The target was fructose-bisphosphate aldolase from Pseudomonas, possibly just one domain of it.

Target sequence: MDSVSTQFPVLYIDRHAPLVDLHACVSERMRAVNKLMTLFTCSRLSDSDPRDLGNIAAISRLLLQDASDVFDVIEARGLEAKRMAS

Starting minibinder: SFAELRRETKEQAKMSRAERRRAAERLIRRIREEGRATPEEALIALFLMEAAGASNEKLKEFVRLLDRVLN

This is the structural model for those sequences.
Amino acid sequence: MDSVSTQFPVLYIDRHAPLVDLHACVSERMRAVNKLMTLFTCSRLSDSDPRDLGNIAAISRLLLQDASDVFDVIEARGLEAKRMAS
Amino acid sequence: SFAELRRETKEQAKMSRAERRRAAERLIRRIREEGRATPEEALIALFLMEAAGASNEKLKEFVRLLDRVLN
């Protein structure tokens, strides 16, 4: 992130959601990213408007960022559970 | 893989516009020299180029490379 940032986020993750729902959230987003990556192999990319390819990349980045953020929550809860069990 | 893409997303979030441009140029050069790219590498390069404000001409050049190496 460059020097300019928002004062706080607009979207939040429920850190206490059931783990099954957090995992589903990651899976759904990664499934969508995988479908977009398949376009690279199944279509003639050179026939596409370059702006469309940029938009697809931007959409993929947003989905991947959200999946990564949700997975961070899953990992944090796993570490907390381990710490409490020790 | 998700792990690879997640790692790259976190690294890119720390980069300036100029750093993203240089990272894109390095990845594109490697793809051109090796003559192959995974879909993950292709997507990562496009992330960097778009975020760095690459011109439509540069995007078209990279897409032509991908058509050759991804088929």

All structures and binding effects described here were computed, not measured.

## Variant 1: R6K, A13L, L46Y

In the binder's first helix, Arg6 hydrogen-bonded to the target's Ser68, lay against Phe71 and formed salt bridges with Asp72 and Glu75, while Ala13 had no stable contact. Binder Leu46, in helix 3, touched target Phe40.

Together, R6K, A13L and L46Y were predicted to be highly detrimental to binding, and were dropped. The variant could not be placed reliably on the target. Lysine keeps arginine's charge but offers fewer hydrogen bonds, though any of the three mutations could have been responsible.

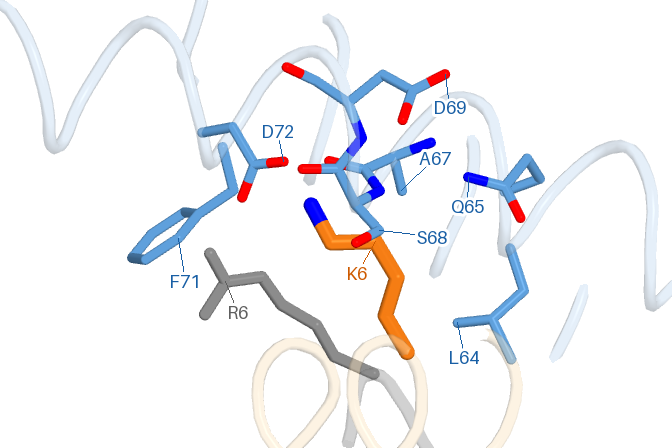
R6K overlaid on the earlier pose, with the old side chain gray, the new one orange, and target residues including Ser68, Phe71 and Asp72 blue. Here and below, any dashes link polar atoms that lie close in one sampled model; the text goes by what most predictions agree on, which may be fewer bonds.

## Variant 2: A13I, L66H, N71K

These mutations changed the binder's Ala13, its Leu66, which rested on target Leu45 from helix 4, and its terminal Asn71, which only grazed target Thr41.

Their predicted effect on binding was very unfavorable, so the starting design stayed. No convincing pose emerged. A polar histidine may be a poor partner for a leucine, but it was not tested alone.

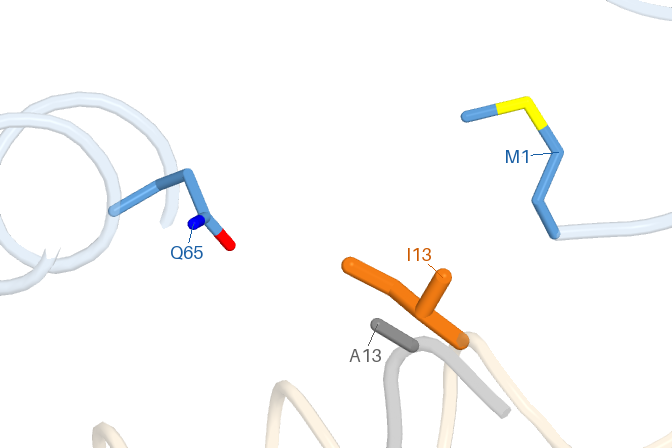
A13I overlaid on the earlier pose, with target Met1 and Gln65.

## Variant 3: N56D

Binder Asn56, in helix 4, sat against the target's Pro50.

When N56D was introduced, predicted binding declined sharply, and the mutation was discarded. The binding geometry became uncertain. Aspartate is about the size of asparagine, so its negative charge is a suspect, but the proline contact does not explain so large a loss.

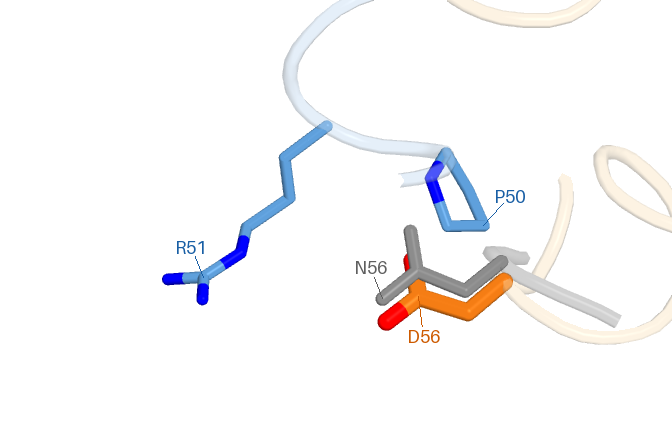
N56D near target Pro50 and Arg51, overlaid on the earlier pose.

## Variant 4: L43A, V63I, D67T

Binder Leu43, in helix 3, touched the target's Met37, Phe40 and Ser60. In helix 4, Val63 met target Leu45, Ser46 and Leu53, while Asp67 hydrogen-bonded to the backbone of Leu45 and Ser46 and to the serine's side chain.

Per the model, this trio probably lowered affinity, and it was not kept. No pose was dependable. Alanine could have left a hydrophobic gap, isoleucine could have crowded the interface, and threonine lacks aspartate's charge.

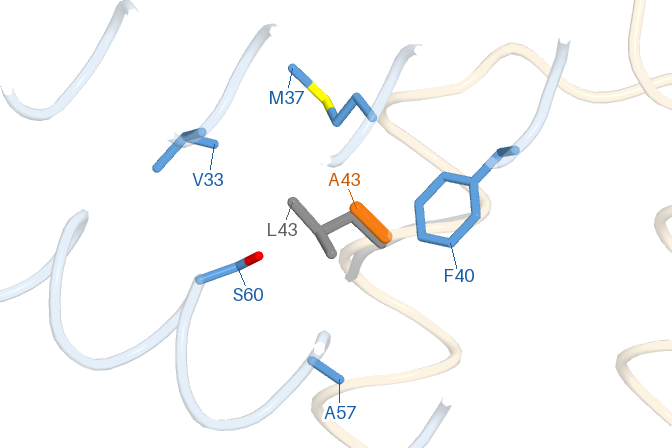
L43A overlaid on the earlier pose, with target Met37, Phe40 and Ser60.

## Variant 5: L46G

This mutation removed the side chain of binder Leu46, which leaned on target Phe40.

L46G was predicted to be very harmful to binding and was rejected. The complex had no well-defined pose. Glycine offers an aromatic ring little to pack against and tends to destabilize helices, and either effect could have mattered.

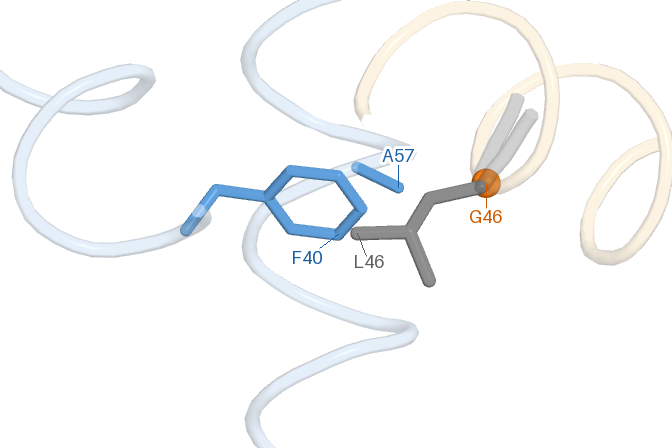
L46G with target Phe40 and Ala57.

## Variant 6: F2L, K60H, D67L

Binder Phe2, at the start of helix 1, filled a hydrophobic patch made of target Val26, Met30, Leu64, Ala67 and Phe71. Binder Lys60, in helix 4, touched target Pro50, and Asp67 held target Leu45 and Ser46.

The computed effect was strongly unfavorable, leaving the best design so far unchanged. Without a trustworthy pose, the cause was unclear, although the variant gave up both an aromatic ring and a hydrogen-bonding carboxylate.

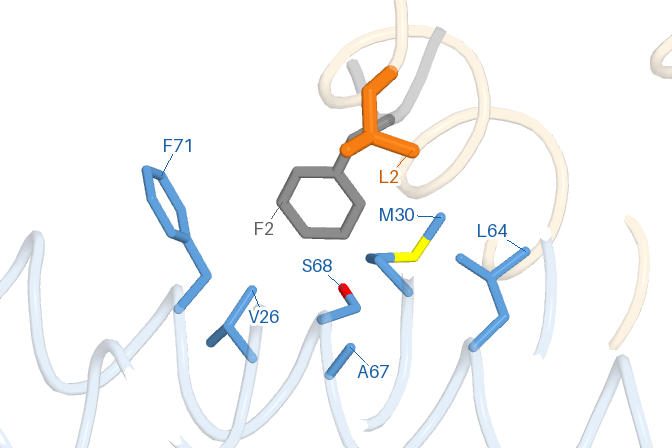
F2L overlaid on the earlier pose, among target Val26, Met30, Leu64 and Phe71.

## Variant 7: D67E

Here the binder's Asp67, hydrogen-bonded to target Leu45 and Ser46, was lengthened by one carbon.

With D67E, predicted binding held roughly steady, and aspartate was retained. Glu67 made the same hydrogen bonds and packing contacts, although binder Val63 lost touch with target Ser46. The carboxylate seemed to matter more than its exact reach.

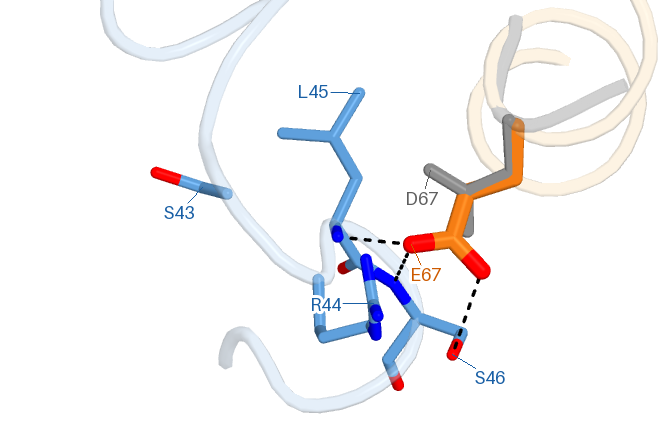
D67E with target Arg44, Leu45 and Ser46.

## Variant 8: F2I

This mutation replaced the ring of binder Phe2, which spanned the target patch around Val26, Met30 and Phe71.

According to the model, F2I probably cost a great deal of affinity, and it was set aside. No reliable pose remained. Hydrophobicity alone was apparently insufficient: a smaller, branched side chain may not cover the patch as a flat ring does, which would also fit the leucine in variant 6.

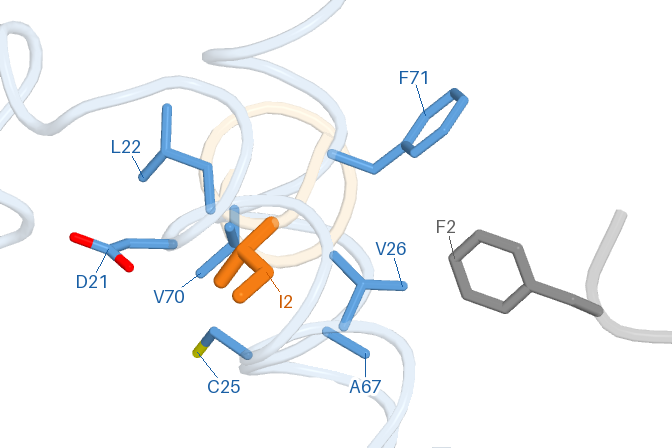
F2I overlaid on the earlier pose, with target Val26, Ala67 and Phe71.

## Variant 9: R6D, F47Y, K60Y

Binder Arg6 paired with target Asp72 and Glu75, and Lys60 touched target Pro50. Binder Phe47, in helix 3, lay across target Ala57, Ser60, Arg61 and Leu64.

Relative to the best design so far, this set was expected to be severely detrimental to binding, and it went no further. Its placement was uncertain. R6D put a negative charge where two acidic target residues had been partners, so repulsion is plausible, though the tyrosines may have contributed.

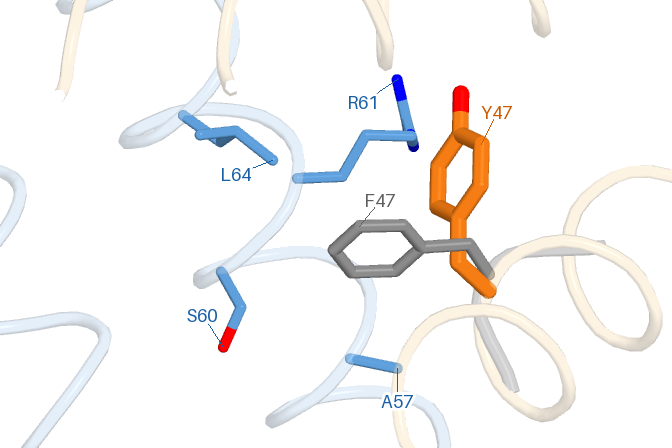
F47Y overlaid on the earlier pose, with target Ala57, Ser60, Arg61 and Leu64.

## Variant 10: D67L

Binder Asp67, with its hydrogen bonds to target Leu45 and Ser46, was swapped for a nonpolar residue of similar size.

The predicted effect of D67L was heavily unfavorable, and it was not adopted. No credible pose was found. Leucine's side chain cannot accept hydrogen bonds, so this result and the tolerated glutamate suggest that the site needs a carboxylate.

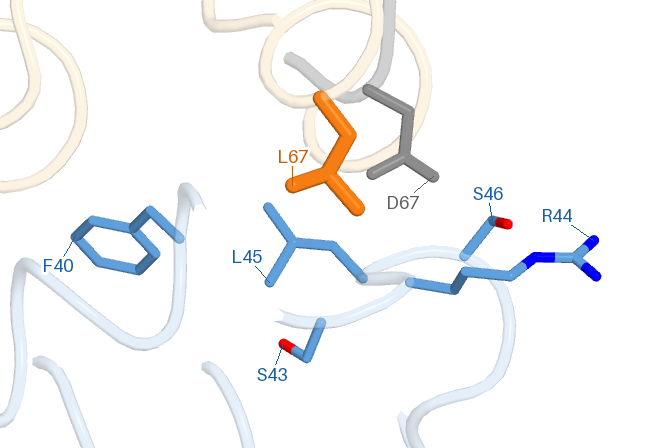
D67L overlaid on the earlier pose, beside target Arg44, Leu45 and Ser46.

## Variant 11: V63A

This mutation trimmed binder Val63, which sat against target Leu45, Ser46 and Leu53.

When V63A was introduced, predicted binding improved greatly, making this the best design so far. Ala63 kept Leu45 and Ser46 but let go of Leu53, which binder Leu46 picked up. Binder Glu50 also reached target Ala57, and Asp67 reached target Arg44. The smaller side chain probably let its neighbors settle closer to the target.

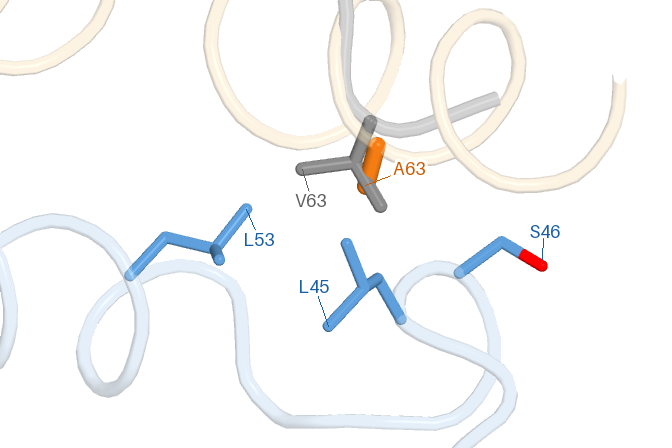
V63A with target Leu45, Ser46 and Leu53.

## Variant 12: E40Y, F47Y, A63H

In helix 3 of the binder, Glu40 touched target Met37, and Phe47 covered the target's Ala57 to Leu64 stretch, with a backbone hydrogen bond to Arg61. The new Ala63 rested on target Leu45 and Ser46.

Per the model, the combination probably weakened affinity drastically, so the V63A design stood. The pose was unresolved. Histidine may have overfilled the space that suited alanine, but the tyrosines could not be ruled out.

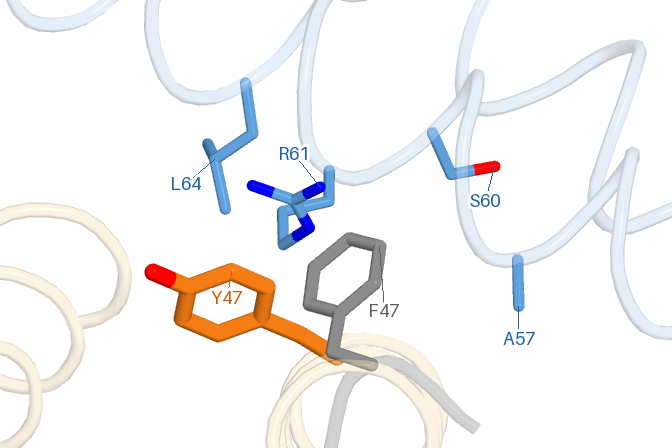
F47Y with target Ala57, Ser60, Arg61 and Leu64.

## Variant 13: F47M, L59M, L70R

Binder Phe47 lay on target Ala57, Ser60, Arg61 and Leu64. Binder Leu59, in helix 4, touched target Pro50, and Leu70, in the tail, touched target Phe40.

These mutations were predicted to benefit binding, and all three were carried forward. Both methionines kept their predecessors' packing partners, while Arg70 traded Phe40 for contact with target Thr41 and hydrogen bonds to the backbone of Thr41 and Ser43. The backbone bond from binder position 47 to target Arg61 disappeared, as did the contacts from binder Phe2 to target Leu64 and the hydrogen bond from binder Arg6 to target Ser68. Flexible packing or the new bonds may have helped, but no mutation was isolated.

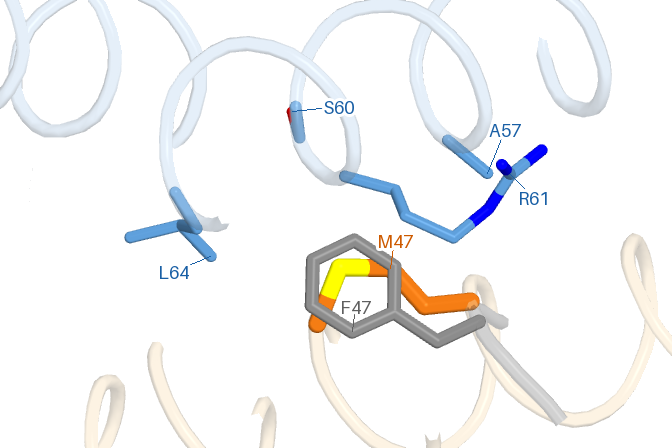
F47M with target Ala57, Ser60, Arg61 and Leu64.

## Variant 14: L43Y, M59K, L66W

Binder Leu43 touched target Met37 and Ser60, Met59 touched target Pro50, and Leu66 touched target Leu45.

The computed effect on binding was strongly unfavorable, and none of the mutations was kept. The variant had no dependable pose. The large rings may not have fitted in the leucines' places, or lysine's charge may have suited the proline contact poorly.

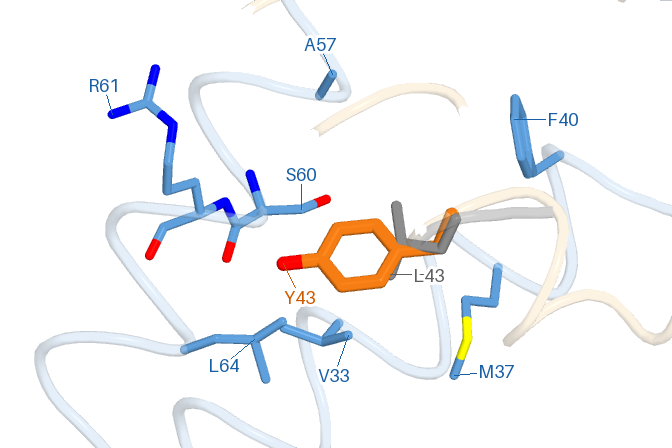
L43Y overlaid on the earlier pose, with target Met37, Phe40 and Ser60.

## Variant 15: L5K, K10E, N56M

In helix 1, binder Leu5 packed against target Met37 and Leu64, and Lys10 formed a salt bridge with target Asp72. Binder Asn56 sat by target Pro50.

With these mutations, predicted binding fell steeply, and the variant was dropped. No clear pose survived. Possible causes include putting a charge on a hydrophobic surface and turning a salt bridge into a pair of like charges.

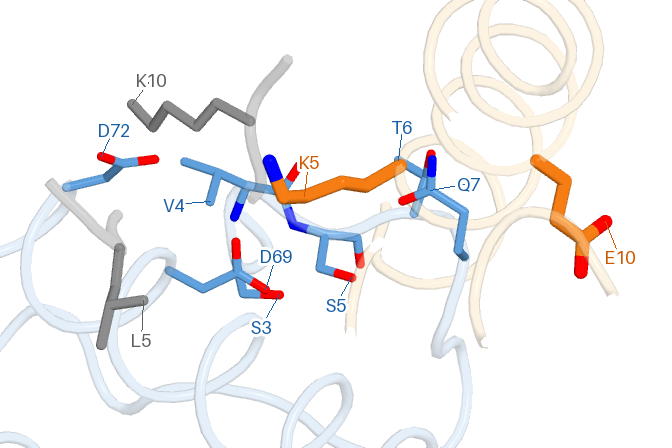
L5K and K10E overlaid on the earlier pose, with target residues including Asp69 and Asp72.

## Variant 16: L5F, R6Y, K10Q

All three mutations fell in binder helix 1, where Leu5 touched target Met37 and Leu64, Arg6 paired with target Asp72 and Glu75, and Lys10 also paired with Asp72.

The model suggested a large loss of affinity, so the best design so far stayed. On the target, Phe5 added Val33, Tyr6 moved onto Met30 and Leu64, and Gln10 hydrogen-bonded to Ser68. The salt bridges vanished, however, and binder Phe2 left target Val26, Ala67 and Phe71 while gaining Asn34. The helix seemed to have shifted, with new contacts that did not make up for the old.

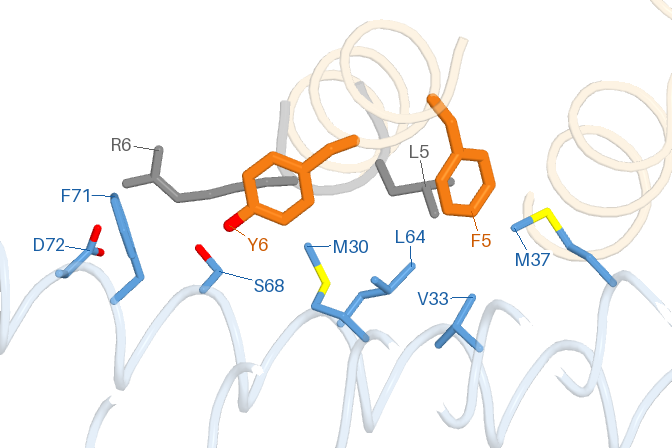
R6Y and L5F with target Met30, Val33, Met37, Leu64 and Asp72.

## Variant 17: K10A, D67H, N71E

Binder Lys10 paired with target Asp72, and Asp67 touched target Arg44 while hydrogen-bonding to Leu45 and Ser46. Binder Asn71 had no lasting contact.

This set was predicted to be highly detrimental to binding and was discarded. Ala10 and Glu71 held nothing steadily, and His67 merely brushed target Arg44. Binder Arg6 regained its bond to target Ser68, but Thr9 lost target Leu64 and Gln65, and Glu50 lost target Ala58. Losing polar anchors on both helices 1 and 4 is a likely explanation.

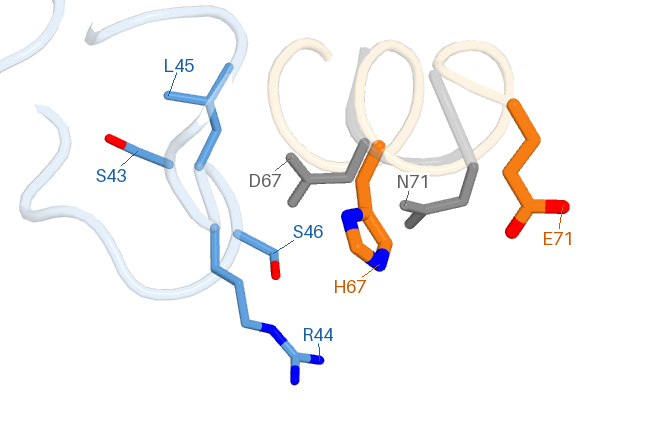
D67H and N71E with target Ser43, Arg44, Leu45 and Ser46.

## Variant 18: T9N, L66M, N71I

Binder Thr9, in helix 1, lay against target Leu64 and Gln65. Binder Leu66 touched target Leu45, and Asn71 still had no regular partner.

The predicted effect on binding was favorable, and all three mutations were kept. On the target, Asn9 hydrogen-bonded to Gln65, Met66 stayed on Leu45, and Ile71 settled against Phe40 and Thr41. Binder Arg6 and Met47 gained hydrogen bonds to target Ser68 and Arg61, respectively, while Met47, Glu50 and Asp67 each shed some packing. The new bonds and the hydrophobic tail may both have helped, though their shares are unknown.

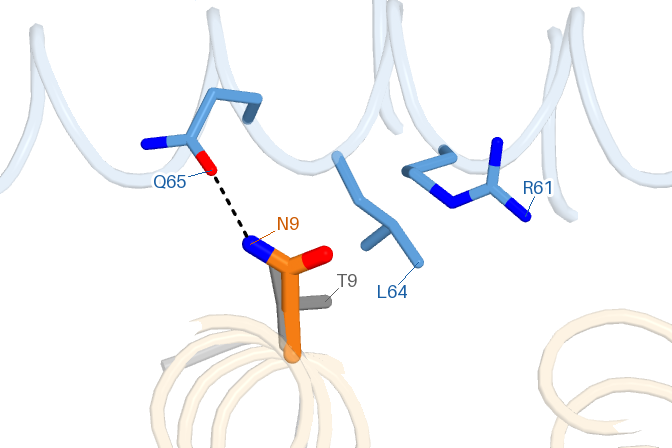
T9N with target Arg61, Leu64 and Gln65.

## What this target wants

The best design overall combined T9N, F47M, L59M, V63A, L66M, L70R and N71I. It had a confidently modelled interface and was predicted to bind far better than the starting design.

Final sequence: SFAELRRENKEQAKMSRAERRRAAERLIRRIREEGRATPEEALIALMLMEAAGASNEKMKEFARLMDRVRI

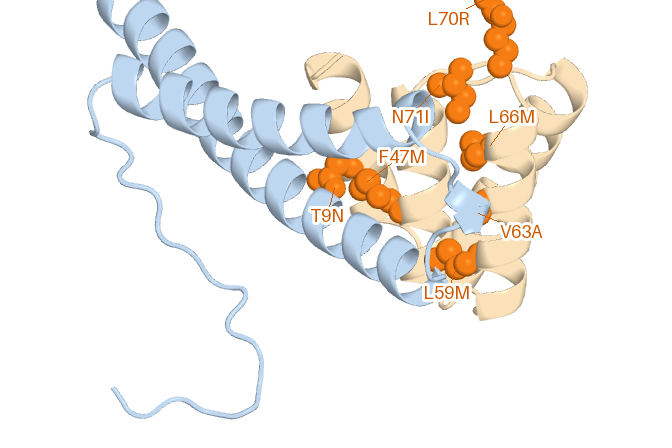
The final complex, with the target pale blue, the binder pale orange, and side chains that differ from the start shown as orange spheres.

On binder helix 1, the predictions favored an aromatic Phe2 in the target's Val26, Met30 and Phe71 patch, with Leu5 on target Met37 and Leu64. Positive Arg6 and Lys10 suited the target's acidic Asp72 and Glu75, and Asn9 supplied a hydrogen bond to target Gln65.

On helix 3, they favored medium-sized hydrophobic side chains: Leu43, Leu46 and Met47 covered target Met37, Phe40, Leu53, Ala57 and Leu64, with binder Glu50 pairing with target Arg61.

On helix 4, they favored a small residue at position 63 and a carboxylate at 67, where aspartate bonded to target Arg44, Leu45 and Ser46. Binder Asn56, Met59 and Lys60 met target Pro50, and Met66 met target Leu45. In the tail, Ile71 covered target Phe40, while Arg70 was no longer among the final contacts.

The clearest things to avoid, each predicted to be costly on its own, were isoleucine at binder position 2, glycine at 46, aspartate at 56 and leucine at 67. With less certainty, since they came only in combinations, the predictions also argued against removing the positive charges at 6 and 10, enlarging position 63, or placing tyrosine or tryptophan at 43, 46, 47 or 66.